# Designing a minibinder for a Bacillaceae phage tail protein

The target is a phage tail protein from Bacillaceae, or possibly one domain of it.

Target sequence: MSKLRETILNIKDIKIEKVFVPEWNVEVEVRGLSGAARNRILSKAIDNKGNINFDAMYPDLIVASLFDPELNEPIFKPEVRDAINAKSGKALERISRVAMKLSGLDDGQIDEKVKN

Starting binder sequence: ESLSPEEIERTLKEQMRQLEELLREAKKHGGSHSEEYEEKLKFMAPFLIFLYHLFFGPVDVYFEDLLDASTDEVIEVLEKVRRRPDQ

Co-folded model of the target and the binder:
Amino acid sequence: MSKLRETILNIKDIKIEKVFVPEWNVEVEVRGLSGAARNRILSKAIDNKGNINFDAMYPDLIVASLFDPELNEPIFKPEVRDAINAKSGKALERISRVAMKLSGLDDGQIDEKVKN
Amino acid sequence: ESLSPEEIERTLKEQMRQLEELLREAKKHGGSHSEEYEEKLKFMAPFLIFLYHLFFGPVDVYFEDLLDASTDEVIEVLEKVRRRPDQ
């Protein structure tokens, strides 16, 4: 009998939300961060001197979280990080907020959406 | 080579404090240039809070929607997170 190992490995525990982005007039799928994506974002967030890299943060979050709902694949590859930074700050923040919510930020800490 | 959890927490709280100071200064200047700069600064706050959440777990903040928050509301949220007891 496959024990907890098979159960855990087969469970899809990543939250997903479709989001309309008015600035781009498209609907995208935002996914919560996997453990690997969280670790990659954290490792780039603060350098060994304690500096926070704000210019890279939202692009890395967007690349990791933004999926095409029809193709079921990432919309952006890491190579376009600079192009992402050139987009509307409001659009990037809206998407990033959803990605952060789905990654656990919204679990009973920030708003009233965490109701019984 | 990597920072300790205590160093990370201090760094994040110091960045929040610096952002609070920058936000207060941006409010004093007013105008469209100040308004754009002020909005850019406000955009950084949810990211700092997110990083803090990722390292140290859920934060107890009252702030519901950082996208449309006033500058004073953003400052209040940053202060609340920064005053959280160290982990």

All structures and binding outcomes here are a model's predictions, and none comes from an experiment.

## Trial 1: Q15N and F55A

What do two smaller side chains, Q15N and F55A, do for the starting binder? Computed binding goes up, and both are kept. The model could not place the starting design reliably, but now N15 in helix 1 rests against target I52, and A55 in helix 2 against target L42. Less bulk may let the helices settle, though either replacement could be responsible.

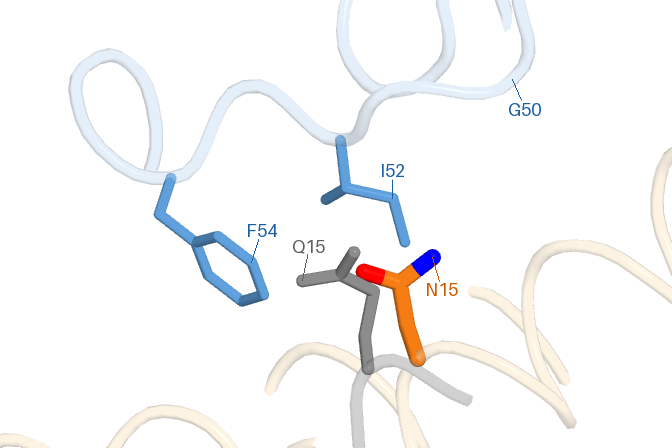
Q15N near target G50, I52 and F54, with the old side chain gray, the new one orange and target residues blue. The close-ups each come from a single predicted structure, whose polar contacts are dashed; the text counts only contacts that most of the models share.

## Trial 2: F47I, D60S and F63L

How does the design fare with F47I, D60S and F63L? It ranks about the same, so none is adopted. In helix 2, I47 keeps target F54 and M57 but loses target A45. In helix 3, L63 keeps target M100 and L105 but loses target R97. Loop position 60 has no lasting contact either way. Smaller hydrophobic residues seem adequate in this pose.

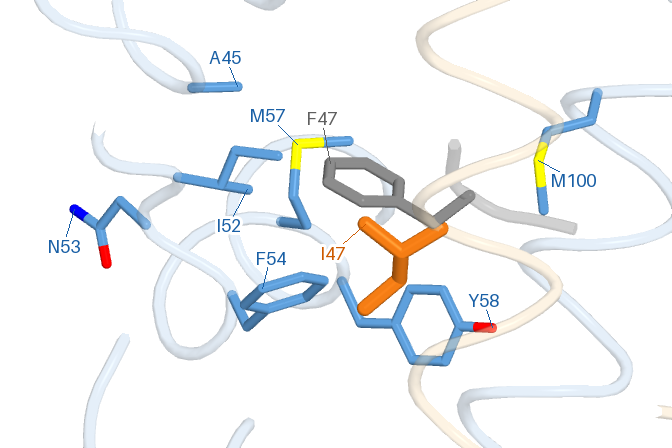
F47I with target A45, F54 and M57.

## Trial 3: I8K, L48D and Y62M

What follows from I8K, L48D and Y62M? Computed binding drops steeply, and the set is discarded. Previously I8 grazed target I46, L48 lay against target I52 and F54, and Y62 met target D106. Now there is no reliable pose. Burying aspartate against hydrophobic residues is a plausible cost, but it is not tested alone.

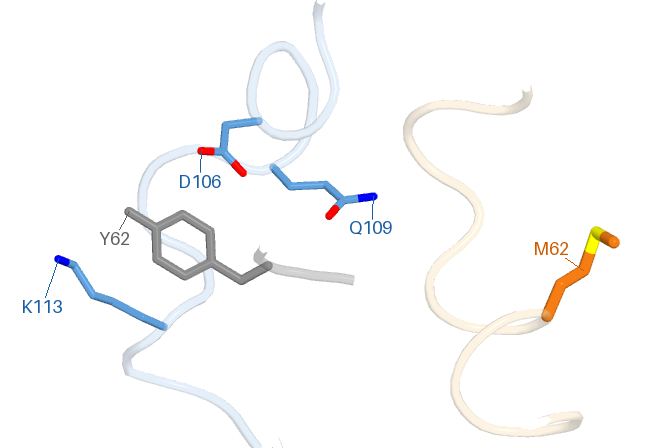
Y62M, overlaid on the earlier pose, near target D106, Q109 and K113.

## Trial 4: L3V, L48F and D60E

Do L3V, L48F and D60E help or hurt? They are expected to hurt and are left behind. The binder's L3 had touched target N48, and its L48 target I52 and F54, while D60 had no steady partner. Phenylalanine might crowd position 48, but the variant's placement is too uncertain to tell.

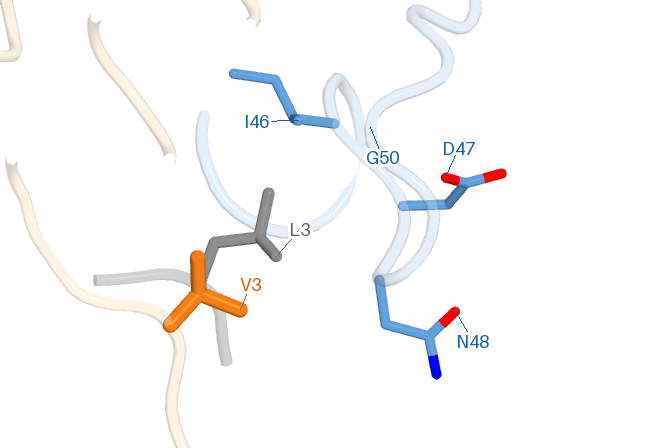
L3V, overlaid on the earlier pose, near target I46 and N48.

## Trial 5: L3Y, F50Y and Y62A

Where do L3Y, F50Y and Y62A leave the design? It ranks lower and is set aside, lacking a dependable pose. F50 had nestled among target L33, L61, M100, S103 and L105, a mostly nonpolar pocket that may not suit a hydroxyl. Disturbing the loop contacts of L3 with target N48 and Y62 with target D106 could also matter.

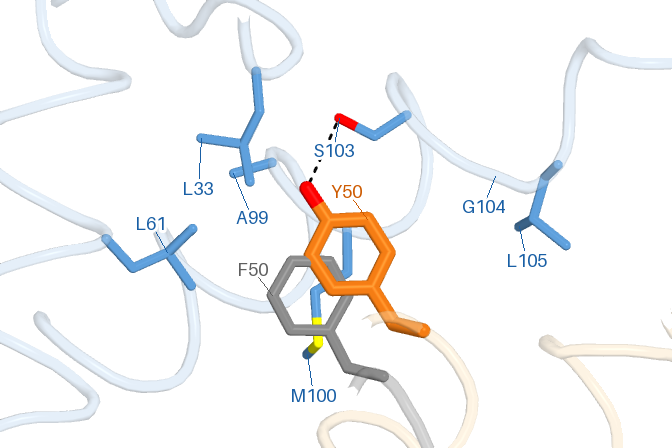
F50Y among target L33, L61, M100, S103 and L105.

## Trial 6: N15F, P46W and F47K

What about N15F, P46W and F47K together? By the model, this variant is far less likely to bind, and it is dropped. Its pose is unresolved. Lysine puts a charge where F47 covered target A45, F54 and M57, while large rings replace N15 beside target I52 and P46 near target M100. Charge, crowding or both may be at fault.

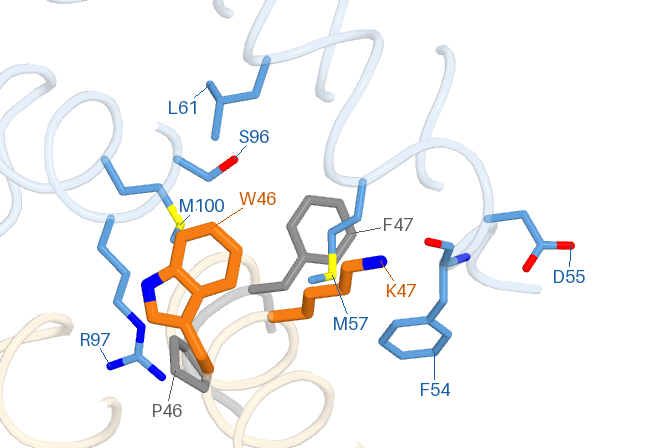
F47K and P46W, overlaid on the earlier pose, near target F54, M57 and M100.

## Trial 7: Y62D

What does Y62D do alone? Computed binding holds about level, and tyrosine stays. Aspartate gives up the loop's contact with target D106, and F50 loses target L61, so neither contact seems essential at this stage.

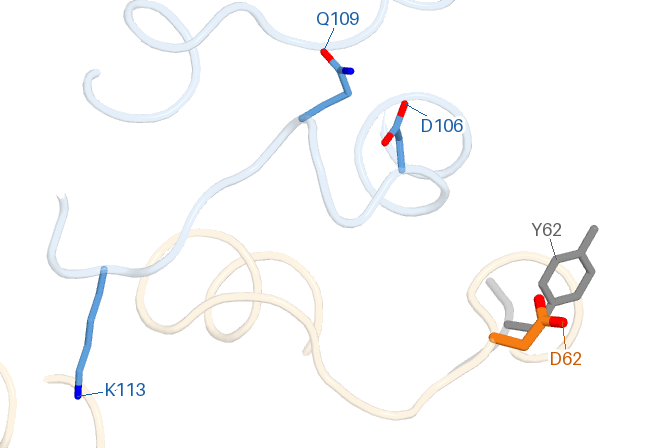
Y62D with target D106, Q109 and K113.

## Trial 8: M44I, F47W, V61Y and Y62W

How are M44I, F47W, V61Y and Y62W received? The predicted effect is strongly negative, so none survives. M44 and F47 had shared target F54, while V61 and Y62 lay by target L105 and D106. Three enlarged side chains may overfill the interface, though without a trustworthy pose this remains a guess.

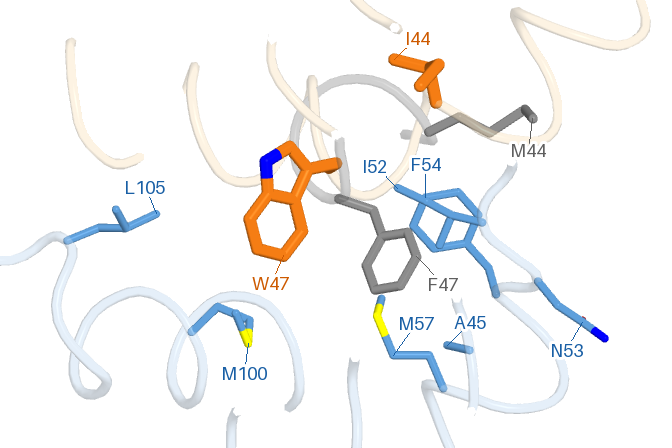
F47W and M44I near target A45, F54 and M57.

## Trial 9: E39R

Does reversing a charge with E39R move the ranking? Hardly, and the best design so far stands. Glutamate had no stable partner, whereas arginine reaches from helix 2 to form a salt bridge with target E93. Contacts with target L42 and I110 appear elsewhere too. Perhaps the bridge only repays the cost of taking its charges away from water.

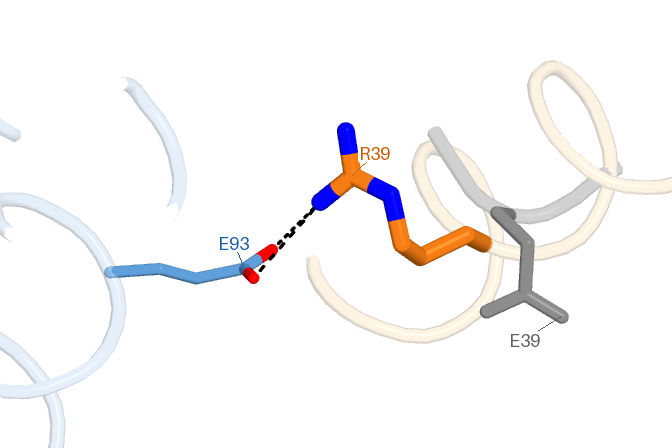
E39R with target E93.

## Trial 10: I8L, E14R and P46A

What comes of I8L, E14R and P46A? The design ranks higher and becomes the best design so far. In helix 1, L8 packs against target I46, which I8 only brushed, and the formerly idle position 14 hydrogen-bonds to target N51. A46 touches target M100 and L105 only lightly, but removing proline may steady helix 2. The pose shifts, adding helix 2 contacts with target L42, M57 and L61 as L12 leaves target I46. The credit belongs to the set.

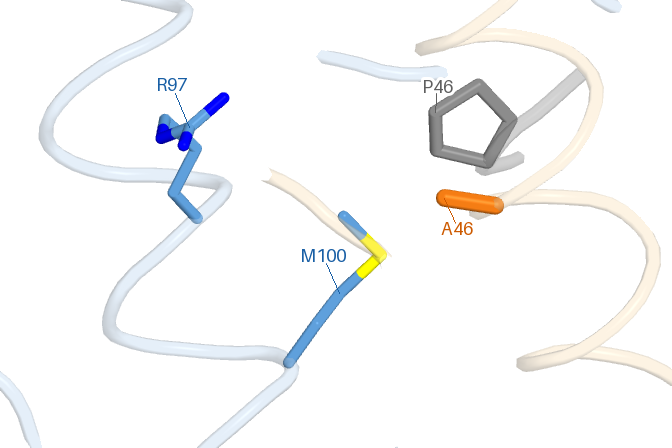
P46A near target R97 and M100.

## Trial 11: L67P

What happens when L67P puts proline into helix 3? Computed binding rises sharply, and the replacement is carried forward. Leucine touched target R97, M100 and L105, and proline retains only the first. Elsewhere, H53 trades contact with target G104 for a hydrogen bond to target D107. V61 gains a backbone hydrogen bond to target Q109, which Y62 also meets. Proline restricts the backbone, so it may reshape this region in a way that favors those contacts.

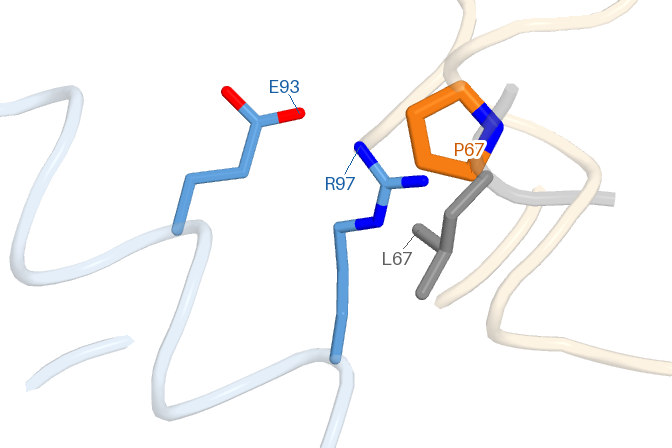
L67P near target E93 and R97, with the old binder overlaid on the new pose.

## Trial 12: E39R, Y62D and D65K

How do E39R, Y62D and D65K combine? Their predicted effect is negative, and they are not retained. R39 again pairs with target E93, but D62 and K65 merely graze target E112. By now Y62 had been lying against target Q109 and E112, with hydrogen bonds to the latter and to the backbone of target I110. That larger role may explain why a once harmless replacement now accompanies a loss.

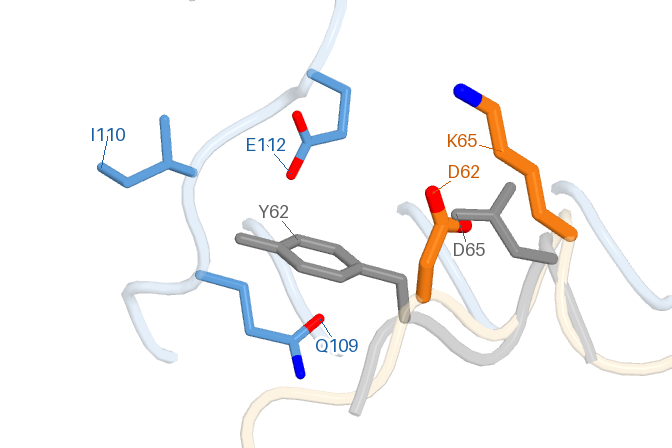
Y62D and D65K near target Q109, I110 and E112.

## Trial 13: E64S

Does E64S make a difference? The ranking is essentially unchanged, so glutamate remains. Serine preserves the backbone hydrogen bond to target R97 and the contact with target K101, and adds target M100. A bond made through the backbone need not depend on the side chain, which may explain the tolerance.

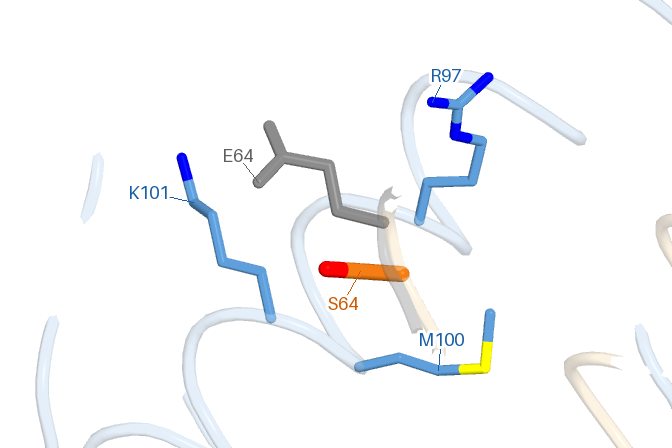
E64S with target R97, M100 and K101.

## Trial 14: H53V and E64S

And if H53V accompanies E64S? The design ranks far lower, and the pair is rejected. Valine cannot reproduce histidine's hydrogen bond to target D107 and only skims target R38 and G104. S64 and D68 lose their links to target R97, and Y62 its bond to target I110. Since E64S alone was neutral, H53V is the likely cause, possibly in concert with it.

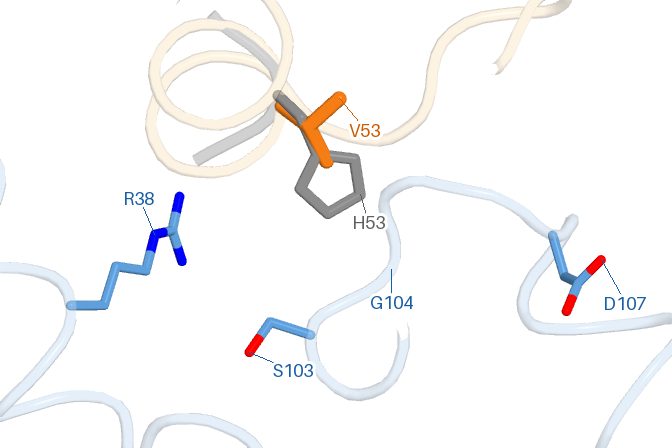
H53V near target R38, G104 and D107.

## Trial 15: E39R and F63L

What should we expect from E39R with F63L? Computed binding goes down a long way, and neither is taken up. R39 bridges to target E93 but approaches the like charge of target R97. L63 loses phenylalanine's contact with target M100, and the neighboring loop loses hydrogen bonds to target Q109 and I110. Both replacements appeared in neutral trials earlier, so the ring at position 63 may matter more in the present pose.

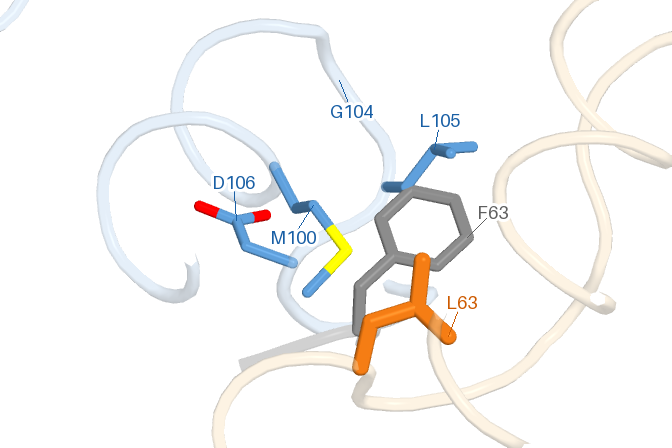
F63L near target M100 and L105.

## Trial 16: E39R, F43M, M44Y and L48A

How does helix 2 take E39R, F43M, M44Y and L48A? Together they are expected to help, and all four join the best design so far. R39 again pairs with target E93, close to target R97. M43 keeps much of phenylalanine's footprint but loses target S96 and M100, while Y44 still covers target F54 and M57. A48 leaves target F54 and scarcely reaches target I52. Meanwhile T11 and N15 gain contacts around target G50, so the smaller alanine may let helix 1 approach, although no variant isolates it.

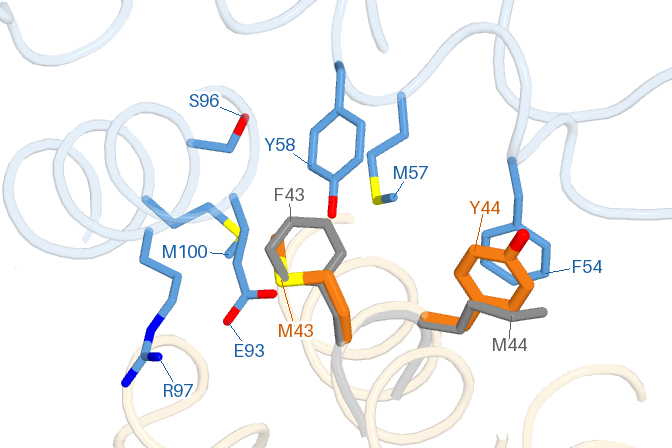
F43M and M44Y with target F54, M57, Y58, E93 and R97.

## Trial 17: R14Q, L19E and V61G

Which way do R14Q, L19E and V61G move things? The model finds binding far less likely, so they are abandoned. No convincing pose remains. R14 had hydrogen-bonded to the backbone of target G50, L19 had covered target F54, and V61 had made a backbone bond to target Q109. A charge against the aromatic ring and a floppier loop are both plausible costs.

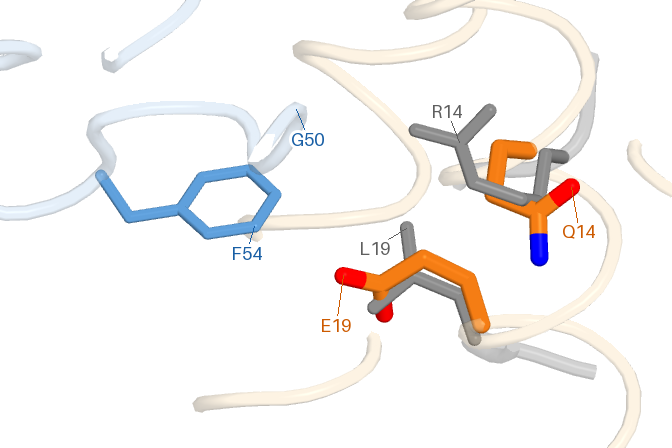
R14Q and L19E, overlaid on the earlier pose, near target G50 and F54.

## Trial 18: L51A

What is the effect of L51A by itself? Computed binding falls heavily, and leucine stays. L51 spanned target A45 and I52, whereas alanine only brushes target L42. The shorter side chain probably leaves a hydrophobic gap, which a new contact between A46 and target M100 does not offset.

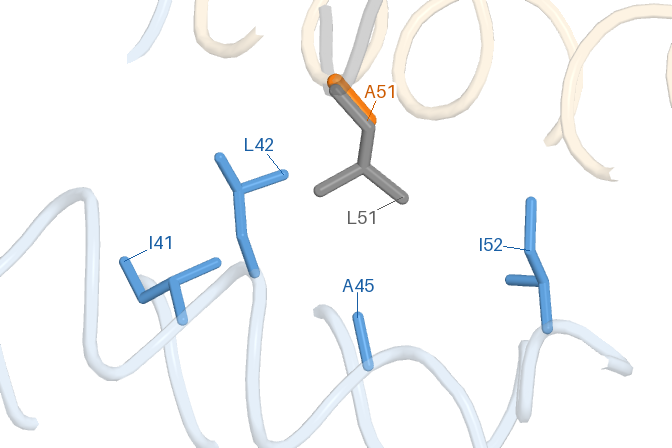
L51A near target L42, A45 and I52.

## Trial 19: L12K and F50I

How do L12K and F50I compare with the best design so far? The variant ranks much lower and is not kept. L12 had rested on target I52, and F50 among target L33, M100 and S103, but now the model cannot settle on a placement. Either a charge on a nonpolar patch or an underfilled pocket could account for this.

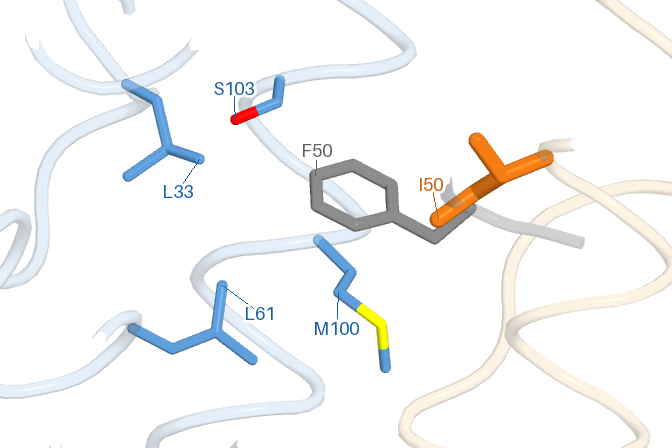
F50I, overlaid on the earlier pose, near target L33, M100 and S103.

## What this target wants from a binder

The overall best design comes from trial 16 and ranks far above the start. It carries I8L, E14R, Q15N, E39R, F43M, M44Y, P46A, L48A, F55A and L67P.

Final sequence: ESLSPEELERTLKRNMRQLEELLREAKKHGGSHSEEYERKLKMYAAFAIFLYHLAFGPVDVYFEDLPDASTDEVIEVLEKVRRRPDQ

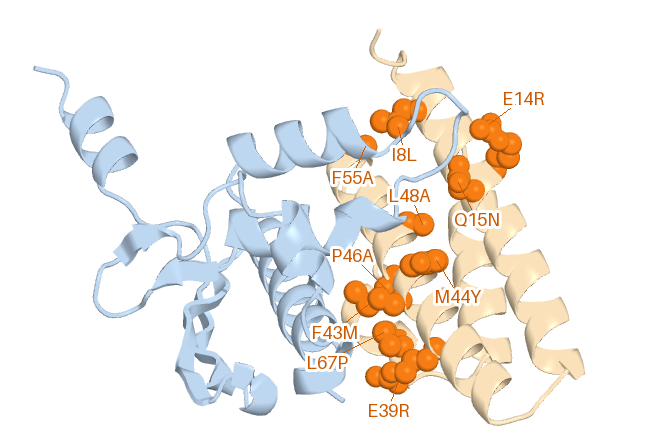
The whole final complex, with the target pale blue, the binder pale orange and side chains that differ from the start as orange spheres.

The predictions favor a hydrophobic face on binder helix 2. M43, Y44 and F47 cover the patch around target F54 and M57, F50 sits by target L33 and M100, and L51 spans target A45 and I52. Of these, L51 has the most direct support, while small residues suit positions 46, 48 and 55 in the combinations tried. Helix 1 adds leucines at 8, 12 and 19 against target I46, I52 and F54, with R14 and N15 hydrogen-bonding to the target backbone.

At the other side, the model favors proline at binder position 67 and hydrogen bonds from H53, the V61 backbone and Y62 to the target stretch from D107 to E112. The binder's acidic E64, D65 and D68 meet target K113 and R97, though serine was tolerated at 64 when tried alone.

The predictions argue against shrinking L51 to alanine. Less directly, since those replacements came in groups, they disfavor charges on the hydrophobic face, several added bulky rings, and replacing F50 or H53, or Y62 and F63 once the loop is engaged. A replacement that looks neutral in one pose needs checking again in the next.